# Editing a nanobody against PilZ

The target is the pilus assembly protein PilZ from Desulfovibrio, or possibly one domain of it. Its site lies mainly on β-strands, mixing exposed hydrophobic side chains with acidic ones.

Target sequence: MNSFEFSIGGEESARRAFRAQVPGLEVWVAEHDAAYSVKDVSATGLAVQTQGKPFKEGQSVHLDMMISKRLFISQLPCKVVRVLASGVVAFDFLELDRRQEARLDKLVLEVQKRSIAKKRTGLEED

Starting nanobody: EVQLVESGGGLVQAGDSLRLSCTASGRTSSIWSMAWFRQAPGKEREFVSVILLFGGRTDYADSVRGRFSISADSAKNTVYLQMNSLKPEDTAVYYCAVSNNPNWRLGRLRSSYDHWGQGTQVTVSS

The two are predicted to dock like this:
Amino acid sequence: MNSFEFSIGGEESARRAFRAQVPGLEVWVAEHDAAYSVKDVSATGLAVQTQGKPFKEGQSVHLDMMISKRLFISQLPCKVVRVLASGVVAFDFLELDRRQEARLDKLVLEVQKRSIAKKRTGLEED
Amino acid sequence: EVQLVESGGGLVQAGDSLRLSCTASGRTSSIWSMAWFRQAPGKEREFVSVILLFGGRTDYADSVRGRFSISADSAKNTVYLQMNSLKPEDTAVYYCAVSNNPNWRLGRLRSSYDHWGQGTQVTVSS
Repeated sequence: MNSFEFSIGGEESARRAFRAQVPGLEVWVAEHDAAYSVKDVSATGLAVQTQGKPFKEGQSVHLDMMISKRLFISQLPCKVVRVLASGVVAFDFLELDRRQEARLDKLVLEVQKRSIAKKRTGLEED
Repeated sequence: EVQLVESGGGLVQAGDSLRLSCTASGRTSSIWSMAWFRQAPGKEREFVSVILLFGGRTDYADSVRGRFSISADSAKNTVYLQMNSLKPEDTAVYYCAVSNNPNWRLGRLRSSYDHWGQGTQVTVSS
């Protein structure tokens, strides 16, 4: 089974649910003329930290994903699914094109692999 | 800590051109915008121009629009101000400033800027 096919099952559901924390990951929102720090990202969505409630639940937006202020994936179509009192905003990805999906999956898988390797070596406390 | 060094000021005649530069050093990875402000004797420090380091978007005070041009070399953390068609009214100390605020709409506000240079004098004689 290739990693891009999702089905209802324990191992495949756990892979899709993995939420990666990527240092320096941000999104630029053209409608706001602003960037937001990404708290975590998965194959299906992402969460950002905001201030001043710039998003409303149900809102559709496009996000430019950046790593260390360099564009990584342009114009990710997203929907706001939750706005928390803490200012955290959760997005689901809408329909991604093939290039967007491949780059996103590669990023998430790379972080997941590093997380598994750290647990095997017991170096998690630093 | 960020340190800013301006250069390029001097004495010129009305109608002349001058190019200012400012280099940021230290903890520069959080800088979103670099800007120029100026202060004439007996006046408040006023906005001149700003550039967003991601994407290169620019803005200008109305008094300099069309005469001044801001640009950046992101690899060197350096911003430039090309000042053309200088007028005696442009006489001031010019200050470089940087902002860690990712909100572009705050780029004209003096209070949005976290670090300031010592300034460089520009004098335009008639």

Numbering is sequential along each chain rather than following an antibody scheme. Residues belong to the binder unless marked as the target's. Every structure and binding effect here comes from computation, not experiment.

Initially, CDR1 and CDR2 cover target W28 and M66, while CDR3 forms backbone hydrogen bonds with target D33 and A35. Each round edits the incumbent, the best design so far, and is compared with it.

## Round 1: P102V and L106Y

Q: In CDR3, P102 rests against target A35 and shares a backbone hydrogen bond with it; L106 has no lasting contact. What do valine and tyrosine do?

A: They are predicted to destabilize the complex strongly, leaving no reliable pose, and are dropped. Proline's rigidity may shape the loop, but neither edit is isolated.

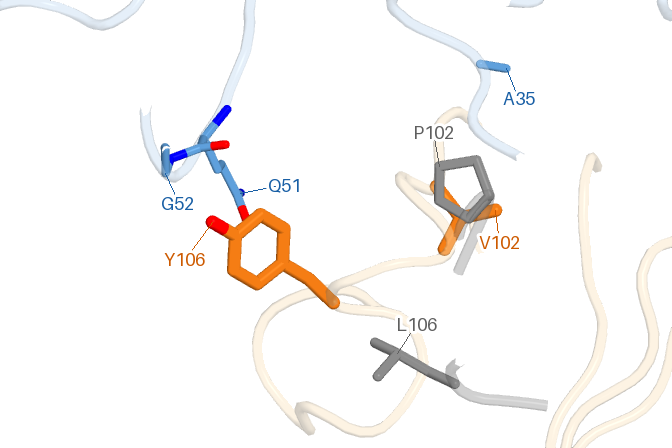
P102V and L106Y with target A35, Q51 and G52; old side chains are gray, new ones orange and target residues blue. Each close-up shows one of several predicted models, with close polar atoms joined by dashes; some don't hold up in repeat predictions, and the text doesn't count them.

## Round 2: F54L and R105H

Q: F54 in CDR2 lies against target W28 and M66. R105 in CDR3 forms a salt bridge with target D33 and hydrogen-bonds to target E31's backbone. Can leucine and histidine substitute?

A: Severe destabilization is predicted, and the incumbent stays. Placement becomes uncertain, perhaps because leucine covers less surface, or because histidine is shorter and mostly uncharged.

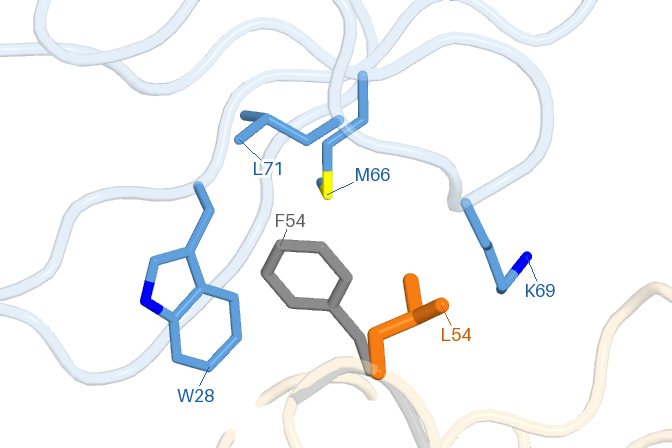
F54L overlaid on the earlier pose, with target W28, M66, K69 and L71.

## Round 3: R105K

Q: What if R105, the partner of target E31 and D33, becomes lysine?

A: The edit is predicted to destabilize the complex and is discarded. No dependable pose emerges. Lysine keeps the charge, but arginine's broader hydrogen-bonding group may matter in this background.

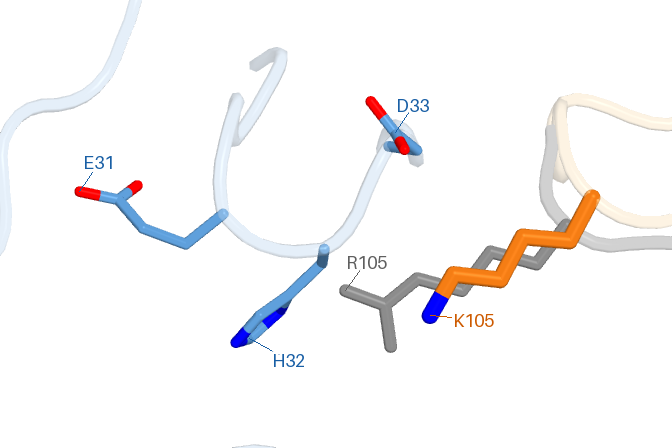
R105K with target E31, H32 and D33.

## Round 4: G55K and R57K

Q: In CDR2, G55 has no steady contact, and R57 forms a salt bridge with target D33. What happens with lysine at both?

A: The pair is predicted to stabilize the complex and enters the incumbent. K57 keeps the bridge, while K55 lies against target W28. Lysine's hydrocarbon stem plausibly suits that ring, though the credit cannot be divided.

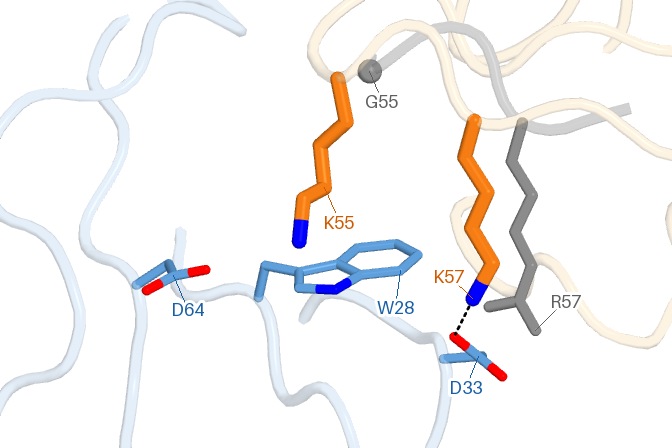
G55K and R57K with target W28, D33 and D64.

## Round 5: S30G and L52A

Q: S30 in CDR1 grazes target K69, and L52 in CDR2 presses on target W28. How does shortening both fare?

A: The prediction is a much less stable complex with no settled pose, so neither edit is kept. Alanine may leave a gap beside target W28, and glycine may loosen CDR1.

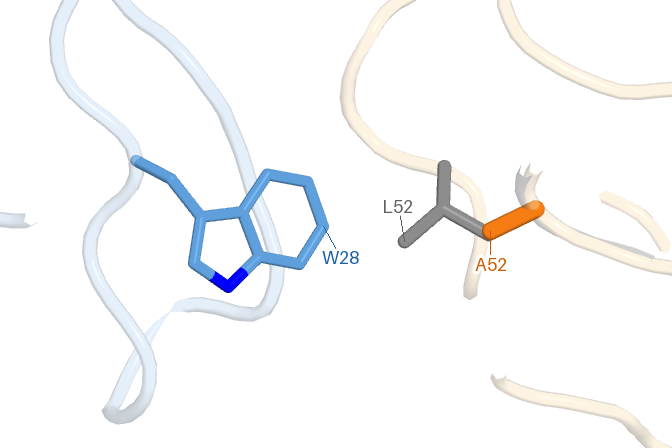
L52A overlaid on the earlier pose, with target W28.

## Round 6: L106G

Q: L106 has no persistent target contact. What follows from removing its side chain?

A: This is predicted to destabilize the complex, so leucine stays. The pose becomes unreliable. Contacts do not explain it; glycine might make CDR3 too flexible.

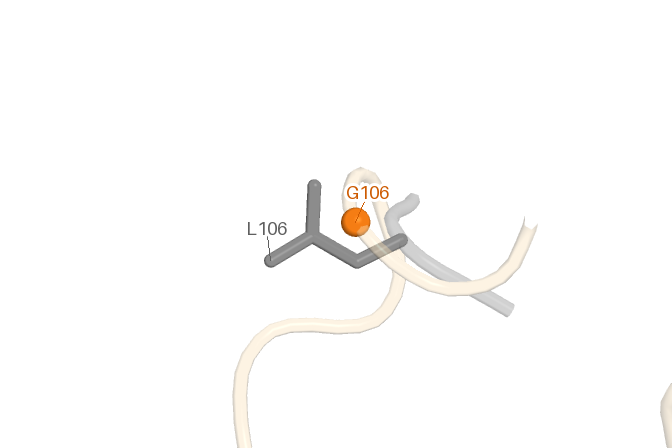
L106G, with no target residue close enough to draw.

## Round 7: F54R and R105G

Q: F54 covers target W28 and M66, while R105 engages target E31, H32 and D33. What do arginine and glycine do in their places?

A: A large loss of stability is predicted, and both are rejected. No convincing pose remains. Charge on a hydrophobic patch or the missing salt bridge could be responsible.

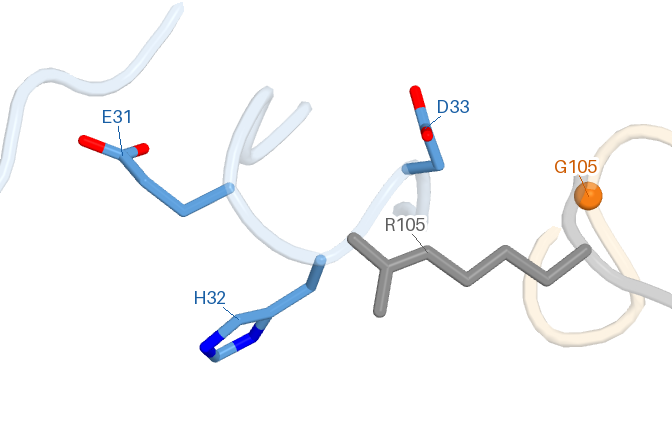
R105G overlaid on the earlier pose, with target E31, H32 and D33.

## Round 8: F54Y and K57R

Q: F54, against target W28 and M66, gains a hydroxyl, and K57, paired with target D33, reverts to arginine. What results?

A: The complex is predicted to be sharply destabilized, with its arrangement unresolved; the incumbent stands. Since R57 bridges to target D33 in the starting design, suspicion falls on burying tyrosine's hydroxyl, though that edit is not tested alone.

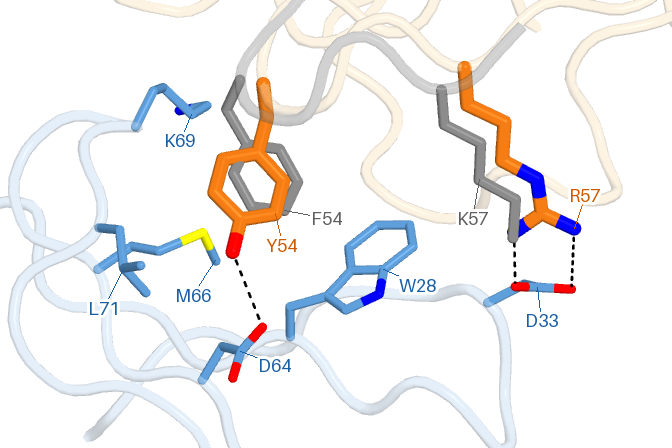
F54Y and K57R with target W28, D33, D64, M66, K69 and L71.

## Round 9: R105L

Q: R105 makes polar contacts with target E31 and D33. How does a hydrophobic replacement compare?

A: Leucine is predicted to destabilize the complex and is set aside. It still touches target D33 but offers neither salt bridge nor hydrogen bond, probably a poor match for this acidic spot.

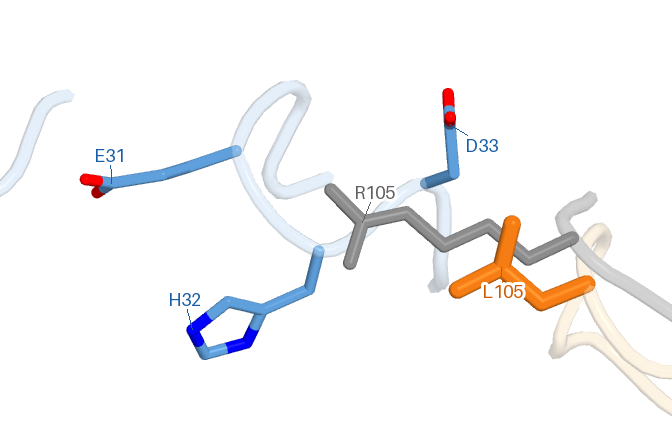
R105L with target E31, H32 and D33.

## Round 10: W104R

Q: W104 in CDR3 lies against target D33, and their backbones hydrogen-bond. What does arginine do here?

A: It is predicted to destabilize the complex greatly, and tryptophan stays. No trustworthy pose appears. Despite the nearby acid, the bulky ring may be needed to seat the backbone.

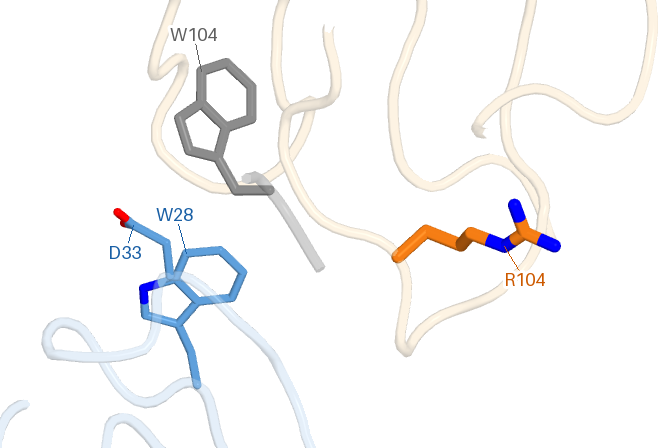
W104R overlaid on the earlier pose, with target W28 and D33.

## Round 11: K55R and G107K

Q: K55 leans on target W28; G107 in CDR3 has no regular contact. What comes of arginine and lysine, respectively?

A: Predicted stability falls steeply, the pose is uncertain, and both are dropped. CDR3 may need glycine's backbone freedom, or arginine may fit poorly at 55.

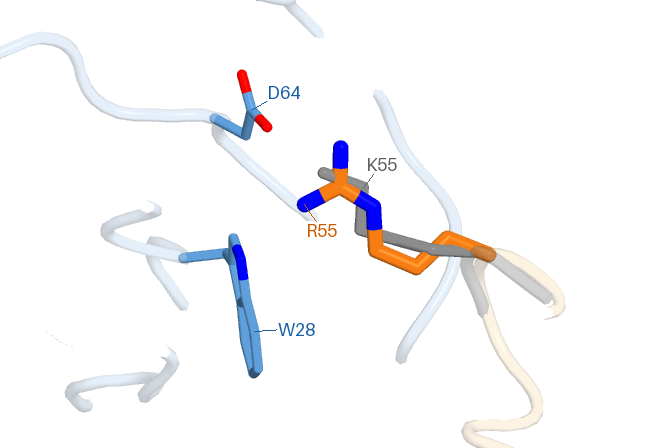
K55R with target W28 and D64.

## Round 12: L52F

Q: L52 sits against target W28. What if it becomes aromatic?

A: Phenylalanine is predicted to destabilize the complex markedly and is not retained. With no clear pose to inspect, crowding is a plausible explanation.

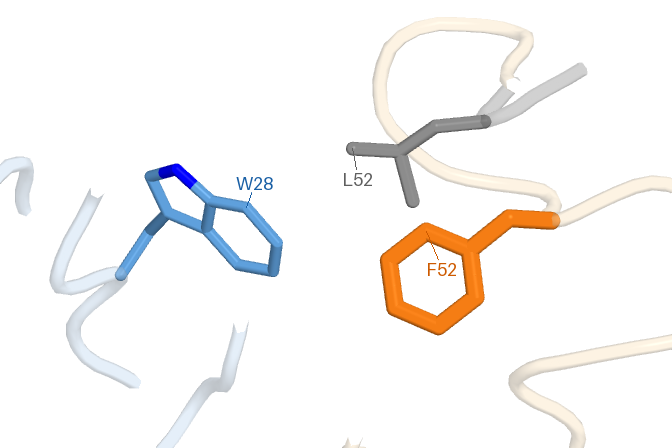
L52F with target W28.

## Round 13: L52F and F54A

Q: L52 and F54 both touch target W28, and F54 also reaches target M66. What if the ring moves to 52, leaving alanine at 54?

A: Heavy destabilization is predicted, again without a credible pose, and the incumbent holds. Trimming 54 does not rescue L52F, whose own large penalty masks alanine's effect.

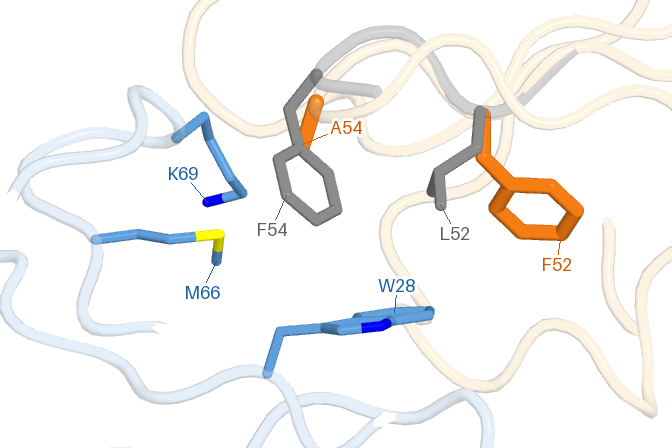
L52F and F54A overlaid on the earlier pose, with target W28, M66 and K69.

## Round 14: S29Q and R105K

Q: S29 in CDR1 now just brushes target K69, while R105 engages target E31, H32 and D33. How do glutamine and lysine fare together?

A: Predicted stability is essentially unchanged, so the incumbent remains. Q29 makes a backbone hydrogen bond with target K69, and K105 only skims target H32 and D33. The gain may offset the loss, or round 4's edits may make R105 less necessary.

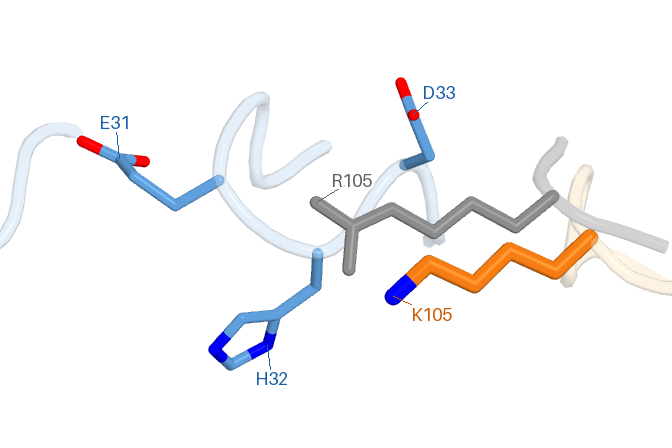
R105K with target E31, H32 and D33.

## Round 15: F54W

Q: F54 contacts target W28 and M66. What does a larger ring system do?

A: Tryptophan is predicted to stabilize the complex and joins the incumbent. It keeps those contacts and reaches target L71, although binder W32 loses touch with target M66. Wider coverage of the hydrophobic patch is the likely benefit.

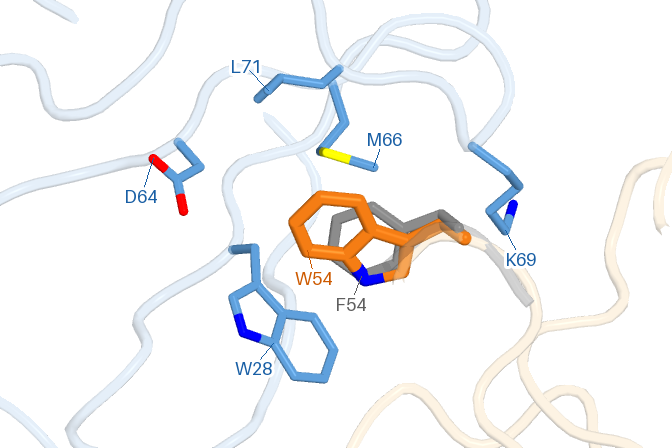
F54W with target W28, D64, M66, K69 and L71.

## Round 16: W32N

Q: W32 in CDR1 spans target E26, W28, A35 and K69. Can asparagine take over?

A: The edit is predicted to destabilize the complex drastically and is discarded. No firm pose is found; a small polar side chain probably cannot fill so broad a space.

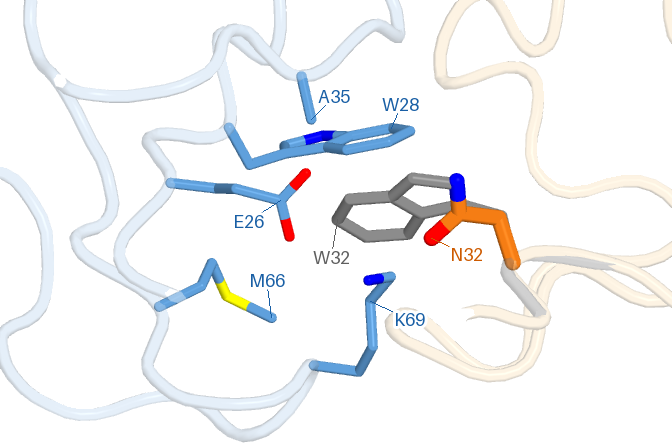
W32N overlaid on the earlier pose, with target E26, W28, A35, M66 and K69.

## Round 17: I31F and R105K

Q: I31 in CDR1 lightly touches target K69, while R105 still engages target E31, H32 and D33. What do phenylalanine and lysine bring?

A: Together they are predicted to stabilize the complex, and both are kept. F31 and K105 make only glancing contacts, but binder W32 regains target M66. F31 might reposition CDR1, though it is not isolated and the contacts explain little.

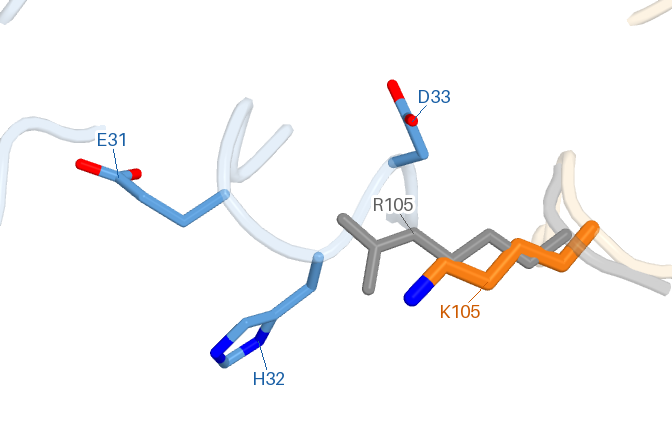
R105K with target E31, H32 and D33.

## What this target wants

Round 17 gives the best design, carrying I31F, F54W, G55K, R57K and R105K. Its complex is confidently modelled and predicted to be far more stable than the starting one.

Final nanobody: EVQLVESGGGLVQAGDSLRLSCTASGRTSSFWSMAWFRQAPGKEREFVSVILLWKGKTDYADSVRGRFSISADSAKNTVYLQMNSLKPEDTAVYYCAVSNNPNWKLGRLRSSYDHWGQGTQVTVSS

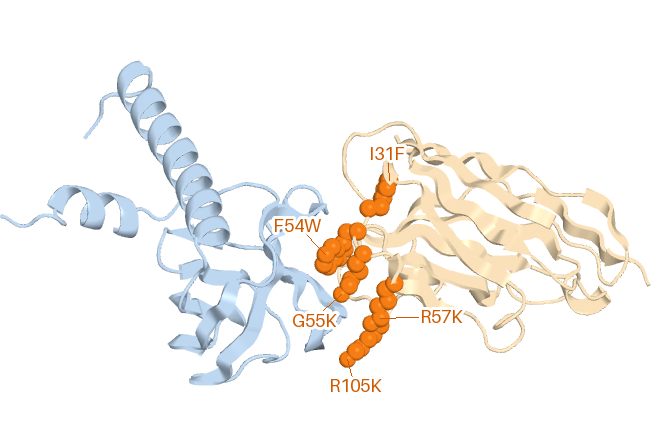
The final complex, with the target pale blue, the binder pale orange and changed side chains as orange spheres.

The predictions favor hydrophobic enclosure of target W28 by W32, L52, W54 and W104. Tryptophan suits 54, where it also reaches target D64, M66 and L71, while medium-sized leucine suits 52.

Around this core, they favor keeping P102 and W104 for backbone pairing with target A35 and D33, and a positive residue at 57 for the salt bridge to target D33. S30 adds a hydrogen bond to target S68's backbone. Position 105 does best with a positive side chain, though lysine's merit depends on the accompanying edits.

The predictions argue against asparagine at 32, arginine at 104, phenylalanine at 52, leucine at 105 and glycine at 106, despite that position's lack of steady contact. Smaller or more polar residues at 54 also look unfavorable, although they are tested only alongside other edits.